# A nanobody interface with an Hpt domain-containing protein

The target was an Hpt domain-containing protein from Azotobacter beijerinckii.

Target sequence: MDKDELNEILKIIRTKYIERLEEDQSSLEHLCSMLGDEPLHNEMIDDIRNIAHRLAGISGSLGFDGIQQAASILDKSTDTRSEGAIKSMNAILEHSKALVLEIKAARGSPDNQKISGLESSK

Starting nanobody, numbered sequentially along the chain: QVQLVESGGGLVRTGGSLRLSCAASGSIFGSLAFKWYRQAPGLQREWIATIINPDIIHYASSVEGRFTGSRENEETVYLYLNNLEPEDTAVYYCEVRIASTGESYWGQGTQVTVSS

No binding measurements enter this account; every structure and outcome was computed.

## CDR1 and CDR2 along the target's helices

The first variant replaced F with S at position 29 of CDR1 and H with R at position 58 of CDR2. F29 had no consistent target contact, while H58 hydrogen-bonded to the target's E43 and D47. Introducing the pair gave no appreciable shift in predicted binding, and the starting design remained the parent sequence. S29 made no lasting contact either, and R58 formed a salt bridge with D47, perhaps merely exchanging one useful polar interaction for another.

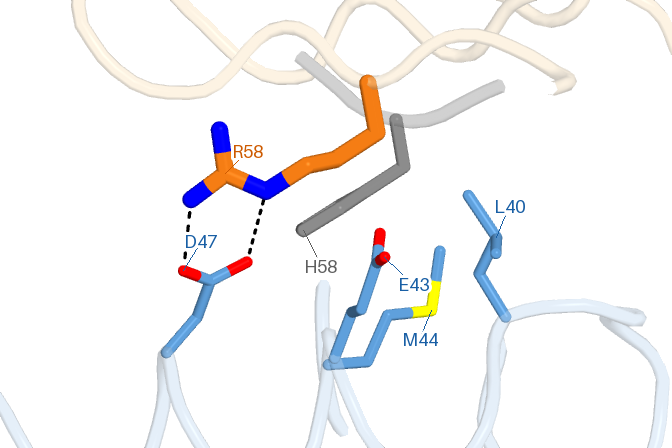
H to R at position 58 near target L40, E43, M44 and D47, with the old side chain gray, the new one orange and target residues blue. Only one of the repeated predictions is pictured each time, with dashes for its possible hydrogen bonds; the discussion ignores those that don't recur across predictions.

The next replacements were A to Q at position 33, which lay against target H30, and N to K at position 53, which hydrogen-bonded to target E23 and S27. Once they were introduced, the predicted interaction weakened sharply, and both were discarded. No reliable pose emerged. Glutamine may have crowded H30, or lysine may have been too long to reproduce asparagine's bonds.

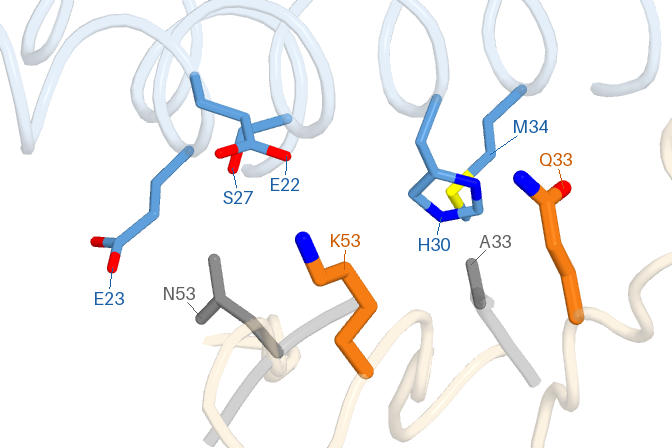
A to Q at position 33 and N to K at position 53, with target E22, E23, S27, H30 and M34.

D to R at position 55 of CDR2 was then combined with H to R at position 58. D55 had no persistent contact, and H58 was bonded to target E43 and D47. This variant was predicted to be a better binder and became the parent sequence. R55 formed a salt bridge with target E23 and rested against R20 despite their shared charge, while R58 lay along E43 and paired with D47. Both arginines complemented an acidic surface. The earlier neutral result with R58 pointed toward position 55, although neither replacement was tested alone.

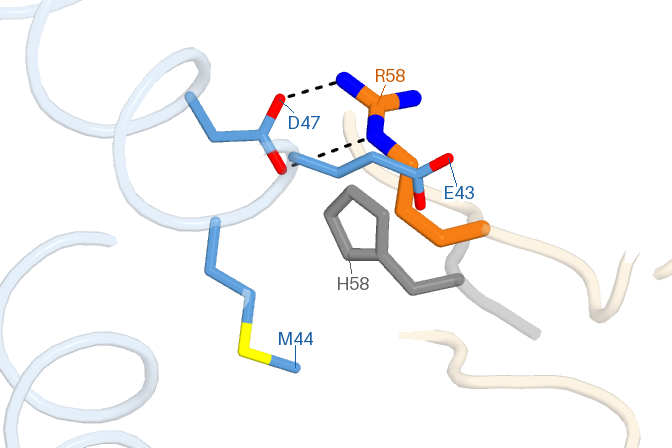
H to R at position 58, with target E43, M44 and D47.

Another variant changed S to R at position 31 and I to E at position 56. S31 hydrogen-bonded to target S26 and H30, and I56 grazed S27, L31 and D47. The replacements brought a large decline in predicted binding and were dropped. The complex could not be modelled with confidence, possibly because arginine overfilled a short polar contact or because glutamate was repelled by D47.

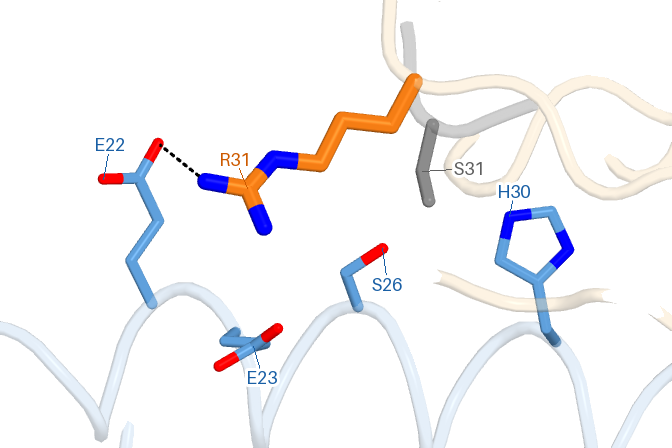
S to R at position 31, with target E22, E23, S26 and H30.

## The central contacts and their charged flanks

K to L at position 35 of CDR1 accompanied R to F at position 97 of CDR3. K35 touched target M34 and paired with E38; R97 bonded to the backbone of target S33 and paired with D37. With both in place, the modelled interaction became much weaker, and the parent sequence was retained. No dependable pose was found. Hydrophobic side chains could supply neither salt bridge, which probably left the target's two acids without partners.

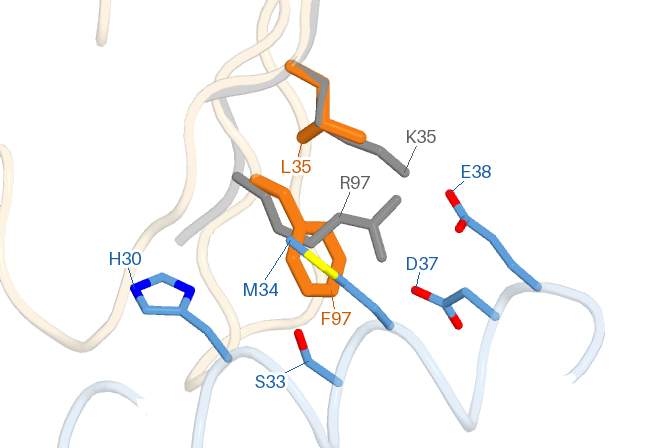
R to F at position 97 and K to L at position 35, overlaid on the parent's pose, with target H30, S33, M34, D37 and E38.

The following variant changed A to I at position 33, against target H30, and R to E at position 58, beside target E43 and D47. It was predicted to be a far worse binder and was set aside. Its placement was uncertain. Glutamate would have faced two acids, and branched isoleucine may not have fitted the space occupied by alanine.

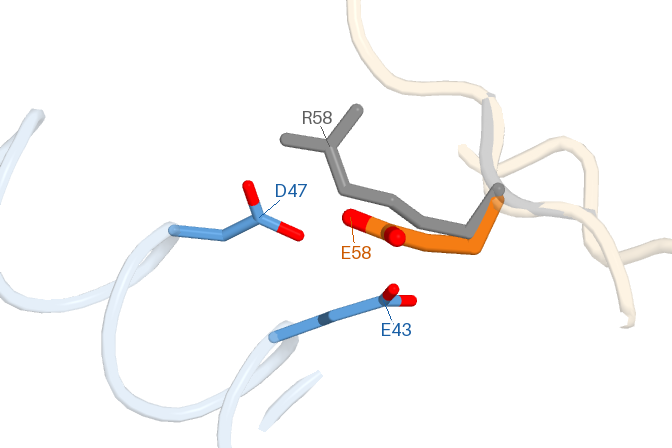
R to E at position 58, overlaid on the parent's pose, with target E43 and D47.

Within CDR2, I to P at position 52 was paired with R to V at position 55. I52 nestled against target H30, L31 and M34, while R55 contacted R20 and E23. The result was a steep fall in predicted binding, so neither was kept. No convincing complex formed. Proline could have distorted the loop and reduced its hydrophobic contact, and valine could not pair with E23.

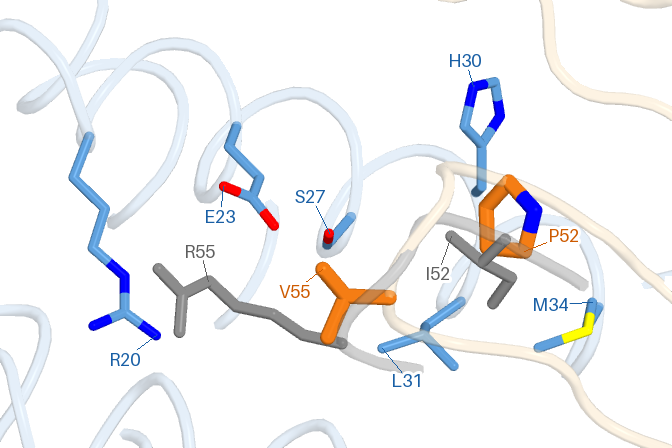
I to P at position 52 and R to V at position 55, with target R20, E23, S27, H30, L31 and M34.

Next came L to Q at position 32, which only brushed target H30, and R to N at position 55, the partner of target E23. Once these were made, the computed interaction weakened greatly, and the parent sequence stood. The variant had no trustworthy pose. Asparagine lacked arginine's reach and charge, though losing leucine might also have disturbed the shape of CDR1.

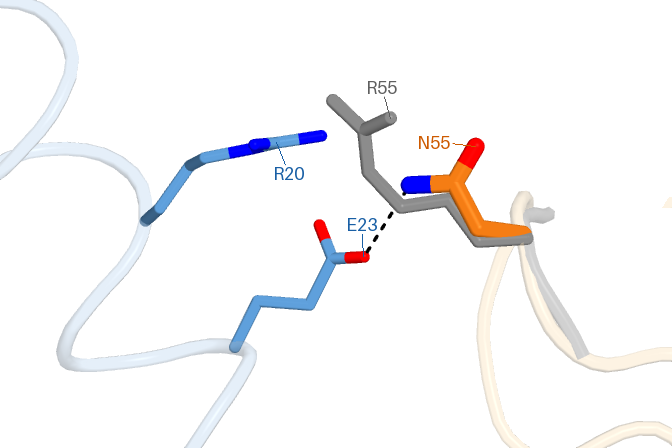
R to N at position 55, with target R20 and E23.

R to E at position 58 was also tried with I to D at position 98 of CDR3. R58 had paired with target D47, and I98 had scarcely reached target H30. This was predicted to be a worse binder and was not carried forward. D98 had no stable contact, while E58 sat close to target E43 and D47, making repulsion a likely contributor. Because E58 allowed a pose here, the earlier, larger loss may have owed something to I33.

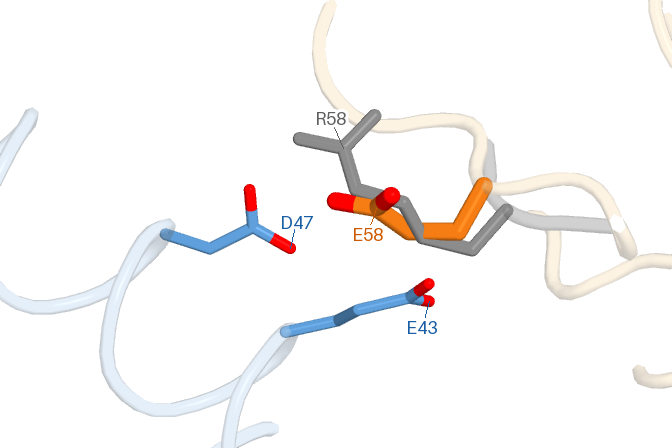
R to E at position 58, with target E43 and D47.

## The binder's contacts near target H30 and M34

A further variant changed S to D at position 31 and I to T at position 98. S31 bonded to target S26 and H30, which I98 touched only lightly. Introducing them improved predicted binding, and this variant became the parent sequence. D31 kept hydrogen bonds to both residues and also pressed against H30, despite the like charge of target E29 nearby. T98 remained marginal. A short hydrogen-bond acceptor plausibly suited this site, but the two contributions were not separated.

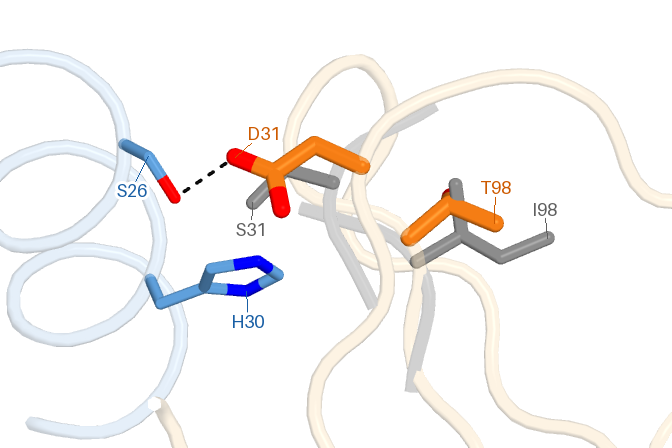
S to D at position 31 and I to T at position 98, with target S26 and H30.

K to H at position 35 was then joined by Y to F at position 59 of CDR2. In this parent, K35 touched target M34 and paired with D37, whereas Y59 had no regular contact. After these replacements the predicted interaction strengthened, and both passed into the parent sequence. H35 kept the M34 contact without the salt bridge, and F59 skimmed target E43. The binder's T50 shifted from target M34 to M44, which R58 now also touched. Altered packing around the methionines may have helped, but the contacts did not clearly explain the gain.

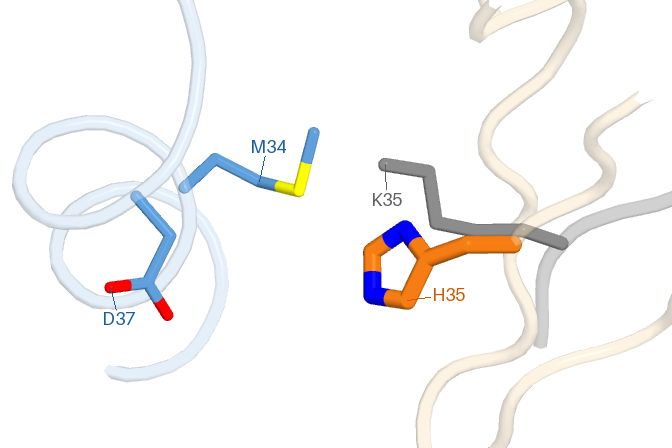
K to H at position 35, with target M34 and D37.

## CDR2, CDR3 and the surrounding surface

The next pair was I to H at position 56 and R to Y at position 58. I56 lay against target L31 and D47; R58 touched E43 and M44 and formed a salt bridge with D47. The variant was predicted to bind less well and was rejected. H56 hydrogen-bonded to target S27 and D47, while Y58 bonded to D47 and spread across L31, E43 and M44. These added contacts may not have compensated for the lost charge pairing or the loss of isoleucine beside L31.

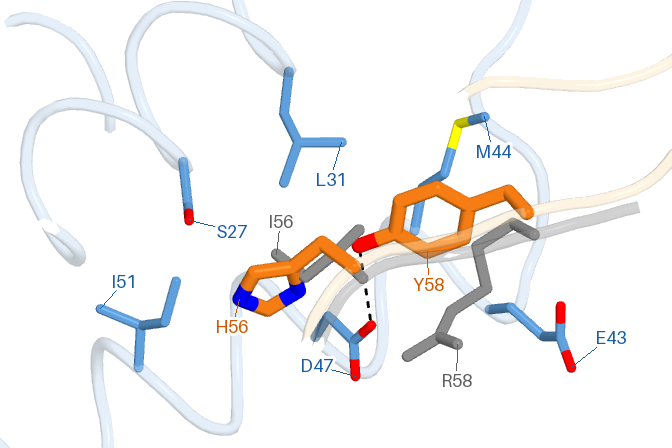
R to Y at position 58 and I to H at position 56, with target S27, L31, E43, M44, D47 and I51.

F to S at position 59 was combined with R to L at position 97. F59 was barely in reach of target E43, but R97 now bonded to S33 and paired with both D37 and E38. Predicted binding declined heavily, and the replacements were abandoned. No credible pose remained. Loss of arginine's polar network seemed the likelier cause, although a structural role for F59 was not excluded.

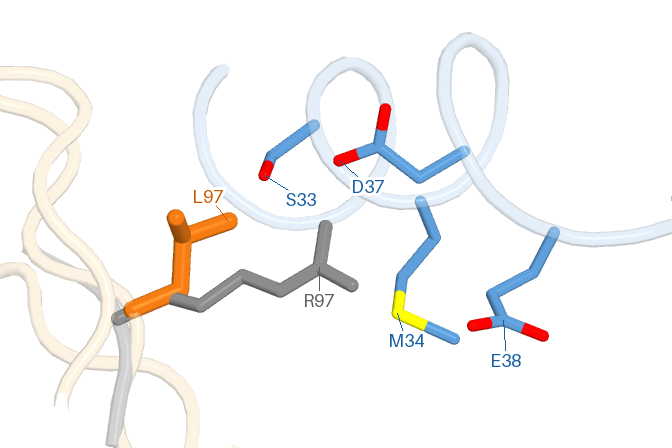
R to L at position 97, overlaid on the parent's pose, with target S33, M34, D37 and E38.

Another variant replaced T with Q at position 50, against target M44, and T with H at position 98, at the edge of target H30. With these introduced, the modelled interaction weakened markedly, leaving the parent sequence unchanged. The binding arrangement was unresolved. A longer polar side chain may have fitted poorly beside methionine, or histidine may have disturbed CDR3.

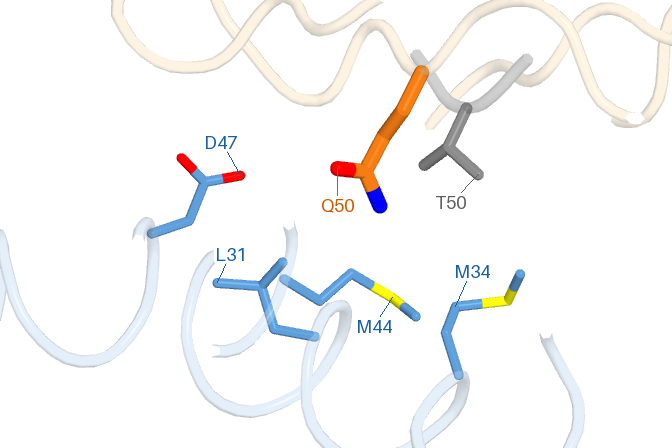
T to Q at position 50, with target L31, M34, M44 and D47.

H to P at position 35 was tested alongside R to F at position 97. H35 rested on target M34, and R97 engaged S33, D37 and E38. This was predicted to be a much poorer binder and was not retained. It lacked a well-defined pose, as had the other variants without R97. Phenylalanine could not pair with the acids, and proline may also have disrupted the strand at position 35.

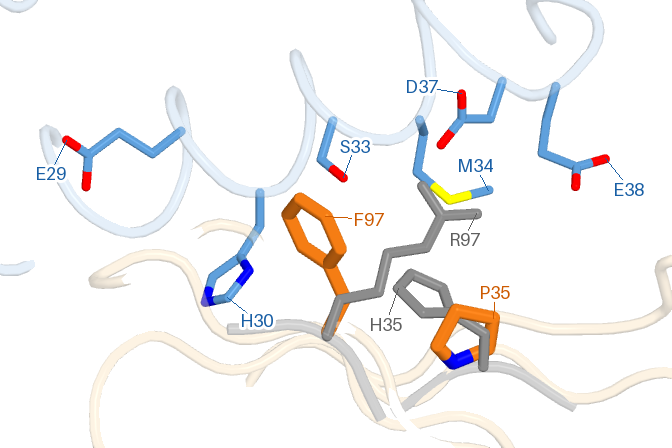
R to F at position 97 and H to P at position 35, overlaid on the parent's pose, with target E29, H30, S33, M34, D37 and E38.

H to V at position 35 was paired with R to W at position 55, removing side chains that touched target M34 and paired with target E23, respectively. Predicted binding fell substantially, and the parent sequence was kept. V35 hardly reached M34, W55 lay against E23 without a salt bridge, and the binder's D31 lost its hold on target H30. Poorer packing and lost charge complementarity could both have contributed.

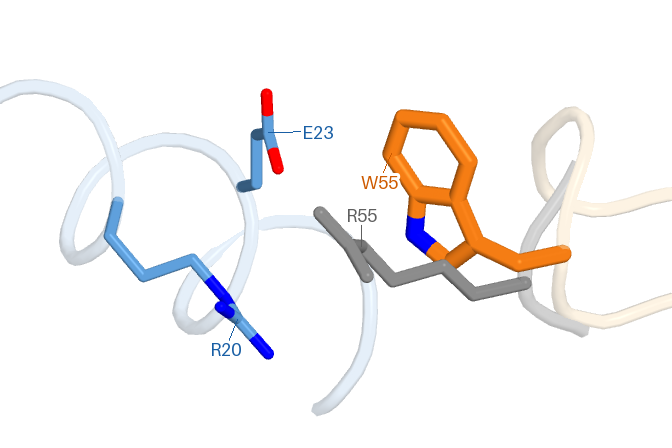
R to W at position 55, with target R20 and E23.

## The resulting interface

The best design carried D31, H35, R55, R58, F59 and T98. It was predicted to bind far better than the starting nanobody, with moderate confidence in the modelled interface.

Final sequence: QVQLVESGGGLVRTGGSLRLSCAASGSIFGDLAFHWYRQAPGLQREWIATIINPRIIRFASSVEGRFTGSRENEETVYLYLNNLEPEDTAVYYCEVRTASTGESYWGQGTQVTVSS

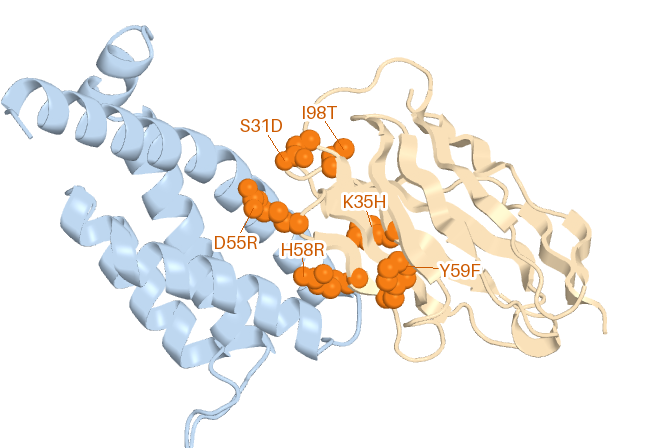
The whole final complex, with the target pale blue, the binder pale orange and side chains differing from the start as orange spheres.

Because replacements came in pairs, preferences at individual positions remained inferences. The predictions favored a closely packed center on the target's H30, L31, M34 and M44. The binder supplied this with small A33 and T50, hydrophobic I52 and I56, the ring of H35 and framework W47. Short polar side chains suited the neighboring helix surface, with D31 bonding to target S26 and H30, and N53 to target S27.

Around this center, the predictions favored arginines facing the target's acids: binder R55 toward E23, R58 toward D47, and R97 toward D37 and E38. Positive charge appeared dispensable at position 35 when histidine preserved the packing. The predictions disfavored variants that removed R55 or R97, placed glutamate at 56 or 58, enlarged position 33 or 50, or introduced proline at 35 or 52.